The target is a LAGLIDADG homing endonuclease domain-containing protein from Candidatus Micrarchaeota.

Target sequence: MRIKMTPELAYLIGLWKGRRVPSGIGIRGSGEIREIFLKEIMKTLKIPPEKIQMTDRDVYFYHSAYRTFFEGAEKNQIDVFRKRNRYSSSYVAGMFDSCGGVEGDTPYLARASYKDQMLLELLGFRTRFIKGRLAIMTPREFIVFVKDSMKHSEVKKALMRSGNERDRR

Starting minibinder: MTKEEAKARVRSILSKYADSEDEEDDEEAERQIRSVLSEYGASSEEAISILFKVGGAMADEGFPLYFVLIN

A model of the two together, with the target as the first chain:
Amino acid sequence: MRIKMTPELAYLIGLWKGRRVPSGIGIRGSGEIREIFLKEIMKTLKIPPEKIQMTDRDVYFYHSAYRTFFEGAEKNQIDVFRKRNRYSSSYVAGMFDSCGGVEGDTPYLARASYKDQMLLELLGFRTRFIKGRLAIMTPREFIVFVKDSMKHSEVKKALMRSGNERDRR
Amino acid sequence: MTKEEAKARVRSILSKYADSEDEEDDEEAERQIRSVLSEYGASSEEAISILFKVGGAMADEGFPLYFVLIN
């Protein structure tokens, strides 16, 4: 089977990576993040609702080919997403929607790895680990890169607000 | 066959079928890539890594970003 990486699929992989669960392909989450994941797997992957498993905390489905693809893309993210384009902006937007936040005027990724830091640095963003979070030290450039691909309304609002506060200084 | 020769052969196969949406071409590309990776002796994990490294490098050069999965 041949799977084509689309911007939509790149976003979904990023979203999954930030909150993945051990069973099948899924995320831990409730509220808006769960709704986004459900919509994307049904729309982008054509997963029928009857094949989707839900618990109090987790939503997931089983698919061996997609599992191989998701795990492969994440493991090789430097090779796949190092250039600025719609694929990398979508992948990073998915990661930020799933495990991103803002402290003060500084965006961050929670539970990010050194590999995540390397990816962001190759994409042109300065970063630093602060208190176990990967802080993005170039927030205005980062906002421009991800804003059009983000889907999580509350996370996006927080990120956009941080850019406005910098402007007011 | 070396790892670099395997990557080059995989790249050649992927570029040959890059613009095709034909299901028969997808199946043929998969067969040829499986043959190359088997001849090289790749483990399942190494085969996946080769596919993403080659696909990523091809995308950097302007090819559409896509992959062939081998079960």

All structures and binding effects described here are computed predictions; none has been measured.

The first step is V68E, in the binder's strand, where Val68 rests against the target's Arg2. The variant is predicted to engage the target less strongly than the parent, here the starting design. No reliable bound structure emerges. Glutamate might seem a natural partner for arginine, but it favors strands less than valine does, which may matter more.

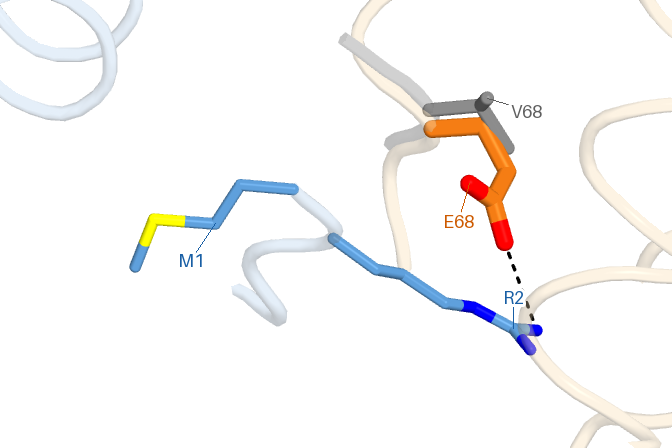
V68E near the target's Met1 and Arg2, with the old side chain gray, the new one orange and target residues blue. Dashes in these pictures mark polar contacts in a single prediction; the discussion ignores those that don't recur across predictions.

V68I gives the same valine beside the target's Arg2 an extra carbon. The variant's predicted affinity is about the same as the parent's, and Val68 stays. Isoleucine also lies against Arg2 and, being β-branched and nonpolar like valine, probably does the same job.

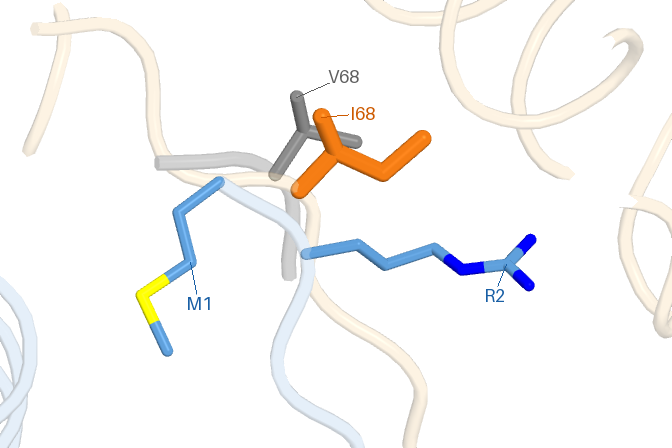
V68I with the target's Met1 and Arg2.

F52K changes the binder's third helix, where Phe52 sits against the target's Phe69, Gly72, Ala73, Asn76 and Val80. For predicted binding, the substitution is very harmful. The variant has no dependable placement on the target, plausibly because a flexible, charged chain cannot stand in for a ring on this largely nonpolar patch.

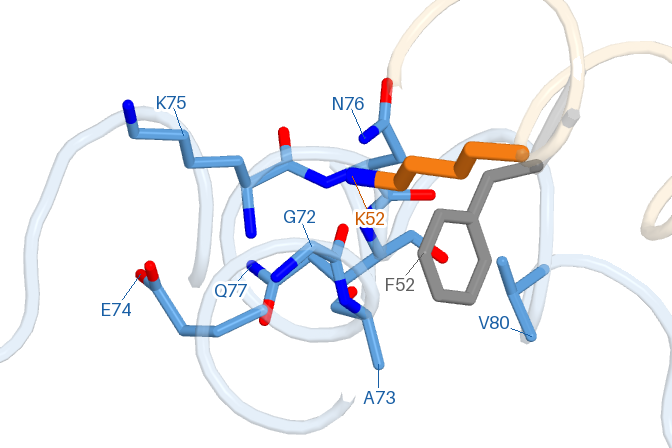
F52K laid onto the parent's pose, with target residues including Gly72, Ala73, Asn76 and Val80.

Y66F removes the hydroxyl from a binder strand residue that contacts the target's Arg2 and Lys4. The variant is predicted to bind more strongly and becomes the parent. Phe66 now packs against the target's Met5 and hydrogen-bonds to it backbone to backbone, while the binder's Val68 leaves Arg2. The strand appears to slip by one residue, and the less polar ring may suit its new place beside methionine.

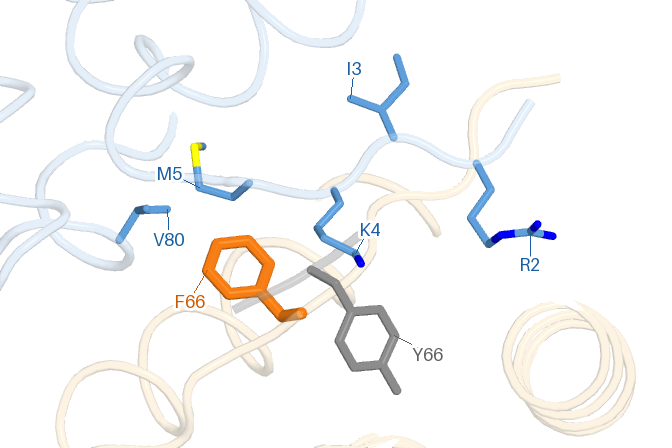
Y66F with the target's Arg2 through Met5 and Val80.

The next step combines R34Y, D60Y and V68L. In the parent, Arg34 of the second helix grazes the target's Met1, Asp60 of the third forms a salt bridge with its Arg82 and touches Lys83, and Val68 pairs with the backbone of its Ile3 and contacts Phe69. The variant's modelled affinity is far lower. No convincing complex is found. The loss of the salt bridge or of β-branching could contribute, but the effects cannot be separated.

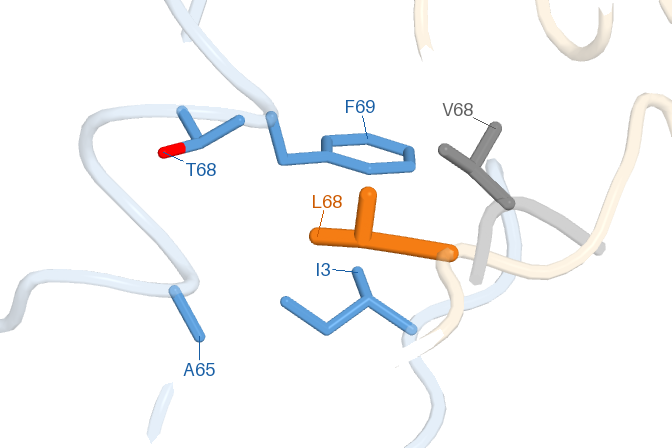
V68L with the target's Ile3, Ala65, Thr68 and Phe69.

F52L puts a smaller nonpolar side chain in place of the binder ring that covers the target's Phe69, Gly72, Ala73, Asn76 and Val80. This is predicted to be very damaging to binding, and the binder's position becomes uncertain. Since leucine fares poorly as lysine does, hydrophobicity alone seems insufficient. The shallow surface over glycine and alanine probably needs a broad, flat ring.

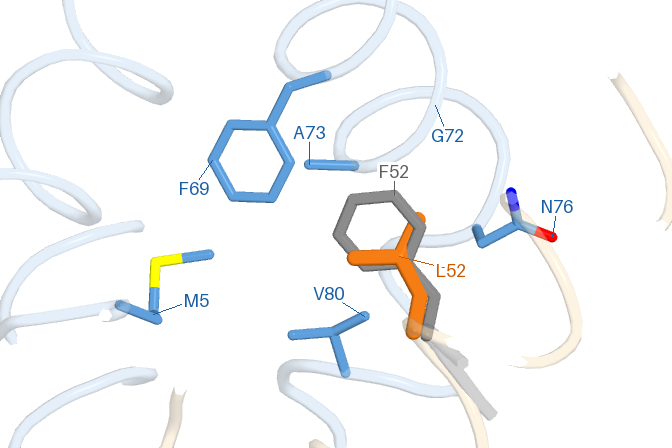
F52L with target residues including Phe69, Gly72, Ala73 and Val80.

V68Y enlarges the binder residue that currently pairs with the target's Ile3 and touches its Phe69. The variant is expected to engage the target about as strongly as the parent, which is kept. Tyr68 lies along the target's Arg2 and hydrogen-bonds to it, and the binder's Leu69 picks up the target's Met1. The new contacts may simply offset the old ones. Like valine and isoleucine, tyrosine is comfortable in a strand.

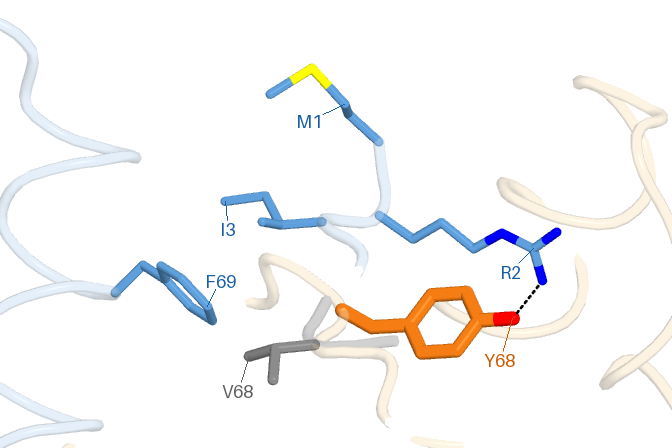
V68Y with the target's Met1, Arg2, Ile3 and Phe69.

E23K reverses a charge in the binder's second helix, where Glu23 only brushes the target's Arg2. Predicted affinity is lower than the parent's. Lys23 makes no lasting contact with the target. An acid near the arginine may offer an attraction at a distance that lysine turns into repulsion.

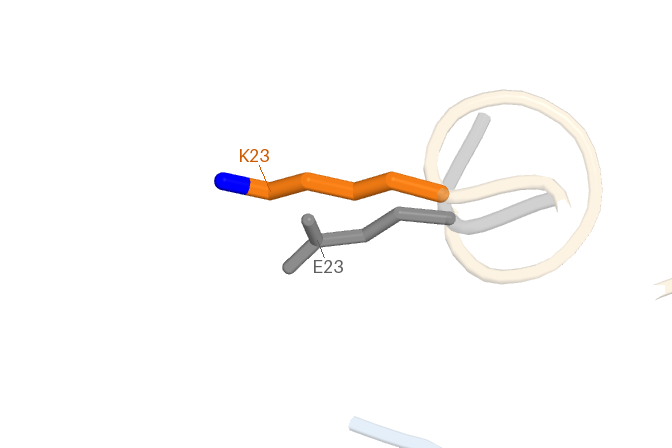
E23K, with the parent laid onto the new pose and no target residue near enough to draw.

R34I tests one position of the earlier triple alone, replacing the binder arginine that grazes the target's Met1. In the prediction, the substitution is harmful. Ile34 has no persistent target contact, and so small a loss hardly explains the result. Isoleucine may be less suited to the binder's helix.

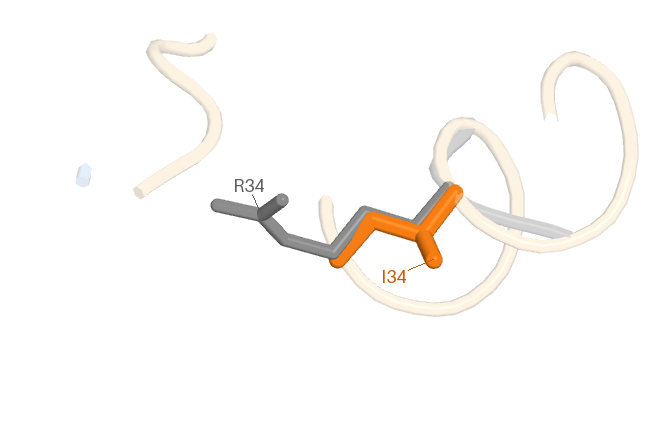
R34I, with the parent laid onto the new pose and no target residue near enough to draw.

G56A, L65F and L69I come together in one step. Gly56, in the binder's third helix, lightly touches the target's Asp79 and Val80; Leu65, in the loop before the strand, contacts its Lys4; and Leu69, in the strand, contacts its Arg2. The variant is predicted to bind far more strongly, and all three substitutions pass into the new parent.

Ala56 stays as marginal a contact as glycine. Phe65 pairs with the backbone of the target's Met5 and nestles among Met5, Val80 and Tyr87. Ile69 pairs with the backbone of the target's Met1 and packs against Met1, Ile3, Ala65 and Thr68. The strand thus regains its starting alignment, with the binder's Val68 back on Arg2. Elsewhere, the binder's Asp60 trades the target's Arg82 for Lys83 as its salt-bridge partner, Lys53 loses its bridge to the target's Asp79, and Phe52 leaves the target's Asn76. Better nonpolar packing at both ends of the strand is a likely explanation, though no single substitution can take the credit.

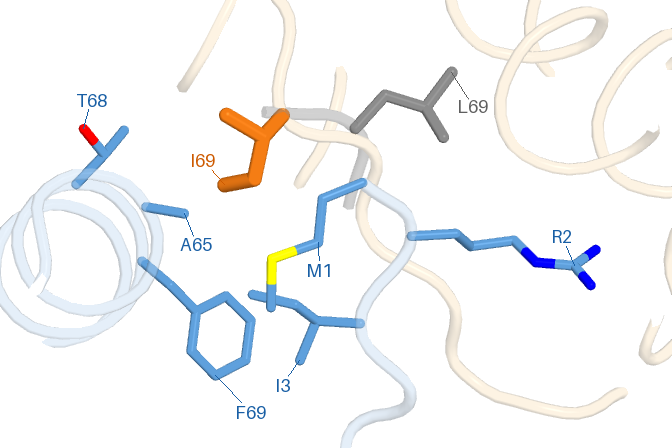
L69I with target residues including Met1, Ile3, Ala65 and Thr68.

F66Y restores the hydroxyl to the binder's Phe66, which now lies against the target's Arg2 and Lys4. Computed affinity is essentially unchanged, and Phe66 is retained. Tyrosine makes the same contacts. The earlier advantage of phenylalanine apparently depends on context, perhaps on the slipped strand that brought it to the target's Met5.

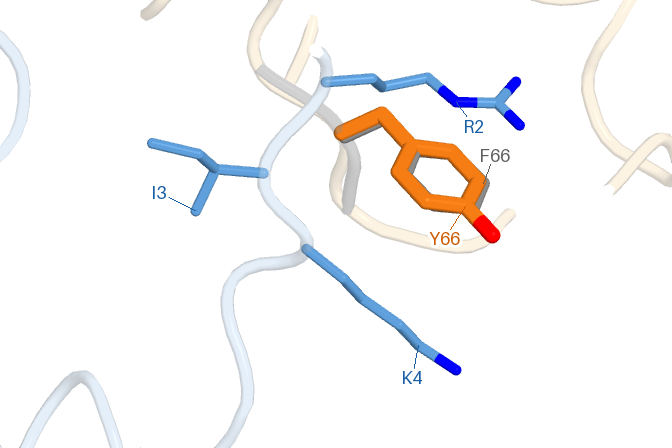
F66Y with the target's Arg2, Ile3 and Lys4.

F67M alters the binder strand residue that pairs with the backbone of the target's Ile3 and packs against its Phe69. The substitution is predicted to be very harmful. Met67 keeps both interactions, and the binder's Ile69 shifts from the target's Met1 to Phe69, so the contacts do not account for the drop. A flexible side chain may brace the strand poorly.

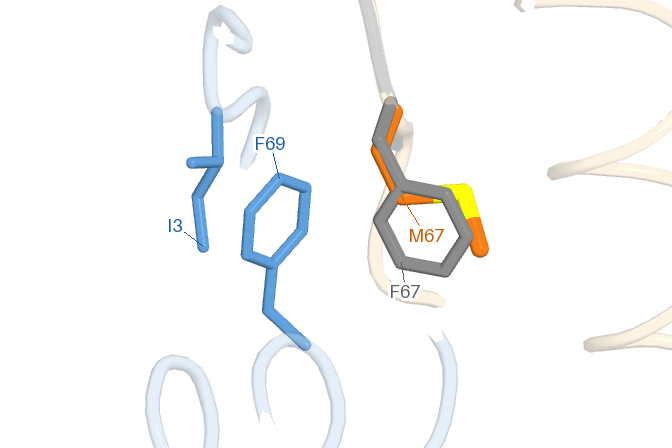
F67M with the target's Ile3 and Phe69.

F66M puts methionine in place of the binder ring lying against the target's Arg2 and Lys4. The variant is modelled to bind about as strongly as the parent and is not taken forward. Met66 touches the same residues, suggesting that their long side chains accept a nonpolar neighbor with or without a ring.

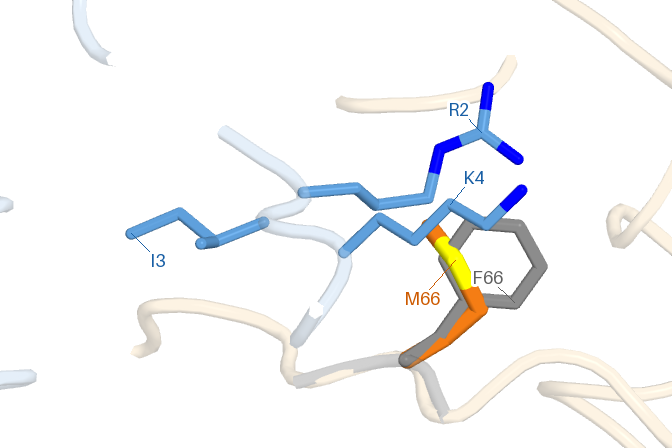
F66M with the target's Arg2, Ile3 and Lys4.

P64L falls in the loop leading to the binder's strand, where Pro64 makes only glancing contact with the target's Lys4. Predicted affinity is far below the parent's. Leu64 touches Lys4 just as lightly, so the cause probably lies within the binder, where proline's restricted backbone may hold the loop in shape.

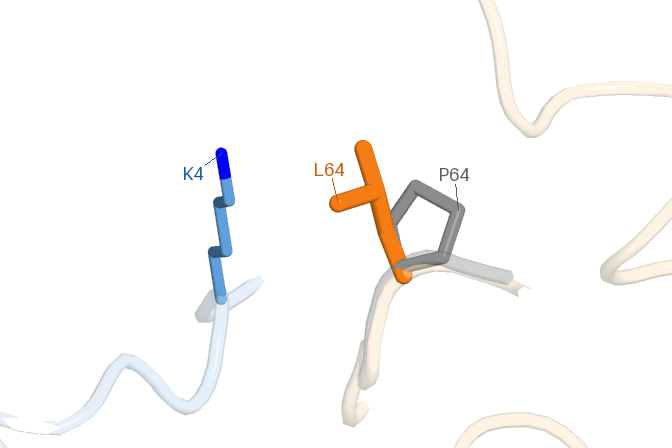
P64L with the target's Lys4.

E45A removes an acid from the binder's third helix that packs against the target's Lys75 and forms a salt bridge with it. For predicted binding, this is inconsequential, and Glu45 stays. Ala45 has no steady partner on the target. The bridge probably adds little, as is common for charge pairs that compete with water.

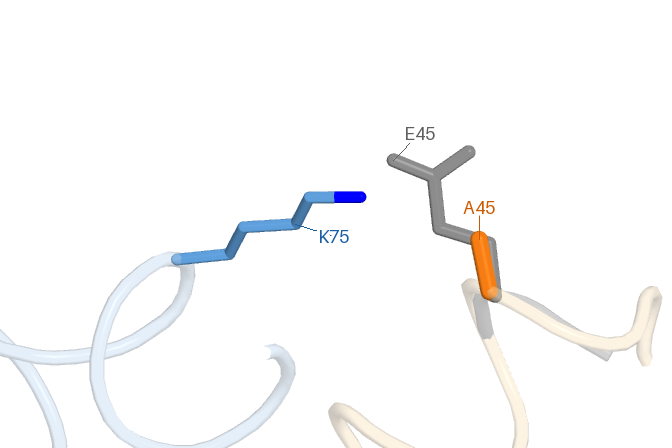
E45A with the target's Lys75.

P64Q offers a polar replacement for the binder proline that skims the target's Lys4. The variant is predicted to engage the target less strongly than the parent. Gln64 does pack against Lys4, yet the added contact is not enough. Together with the leucine result, this points to proline's backbone as the feature that matters.

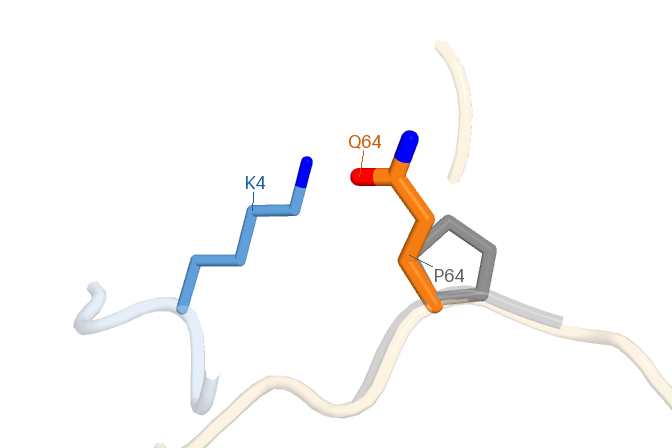
P64Q with the target's Lys4.

F67V shrinks the binder residue that pairs with the target's Ile3 and rests on its Phe69. The variant's predicted affinity is higher, and it becomes the parent. Val67 preserves both interactions, the binder's Lys53 regains its salt bridge with the target's Asp79, and Ile69 moves its side chain from the target's Met1 to Phe69. That last shift also occurs with methionine, so it is unlikely to explain the gain. More plausibly, compact, β-branched valine steadies the strand better than either larger residue.

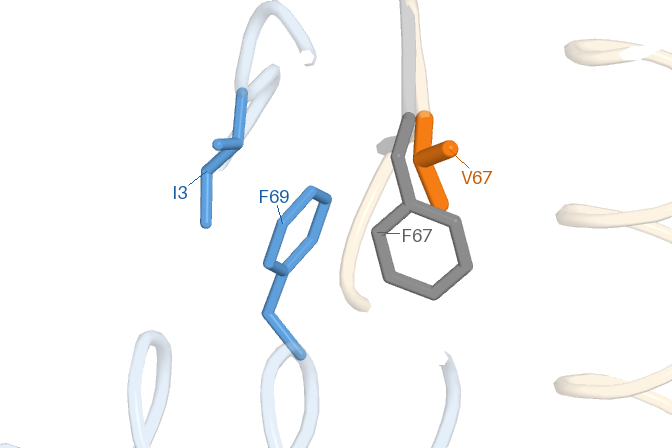
F67V with the target's Ile3 and Phe69.

R9K exchanges one base for another in the binder's first helix, where Arg9 has no regular contact with the target. The predicted effect on binding is negligible, and Arg9 is kept. Lys9 also stays clear of the target, and conserving the charge presumably leaves the helix undisturbed.

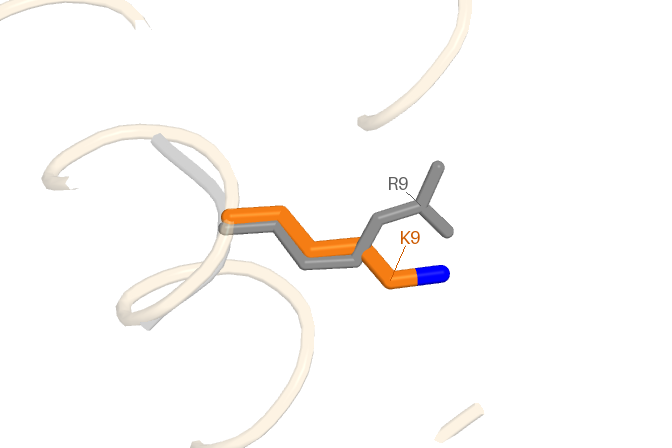
R9K, with no target residue near enough to draw.

K53A truncates a lysine in the binder's third helix that packs against the target's Asp79 and forms a salt bridge with it. The variant is expected to bind about as strongly as the parent, so Lys53 remains. Ala53 only just reaches Asp79, while the binder's Ile48 gains a contact with the target's Gly72. This bridge too seems dispensable, or the extra packing makes up for it.

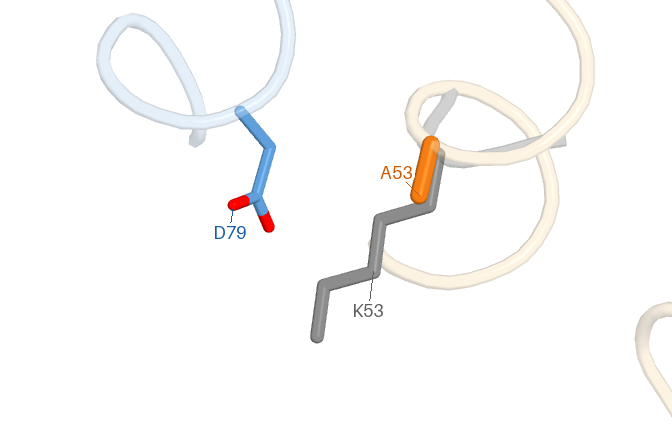
K53A with the target's Asp79.

The best design overall carries G56A, L65F, Y66F, F67V and L69I. It is predicted to bind far better than the starting design, and its interface is modelled with confidence.

Final sequence: MTKEEAKARVRSILSKYADSEDEEDDEEAERQIRSVLSEYGASSEEAISILFKVGAAMADEGFPFFVVIIN

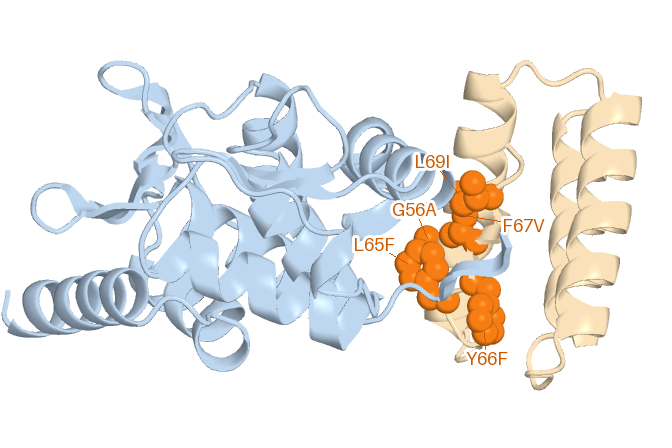
The final complex, with the target pale blue, the binder pale orange and side chains that differ from the start as orange spheres.

The predictions favor a binder that pairs its backbone with the target's Met1, Ile3 and Met5 and covers the neighboring helical surface with nonpolar side chains. On the binder, position 52 calls for phenylalanine over the target's Phe69, Gly72, Ala73 and Val80, and position 67 does best with valine against the target's Phe69. Phe65 and Ile69, favored as a set with Ala56, fill the ends of the strand. Positions 66 and 68, facing the target's Arg2, are more permissive: phenylalanine, tyrosine or methionine serves at 66, and valine, isoleucine or tyrosine at 68.

The predictions also favor keeping the binder's Pro64, Glu23 and Arg34 despite their slight contacts, whereas the salt bridges from Glu45 and Lys53 can each be spared. The binder's Asp26 and Asp60 bridge to the target's Arg2 and Lys83, but neither is tested alone. The choices to avoid are lysine or leucine at 52, methionine at 67, glutamate at 68, lysine at 23, isoleucine at 34, and leucine or glutamine at 64.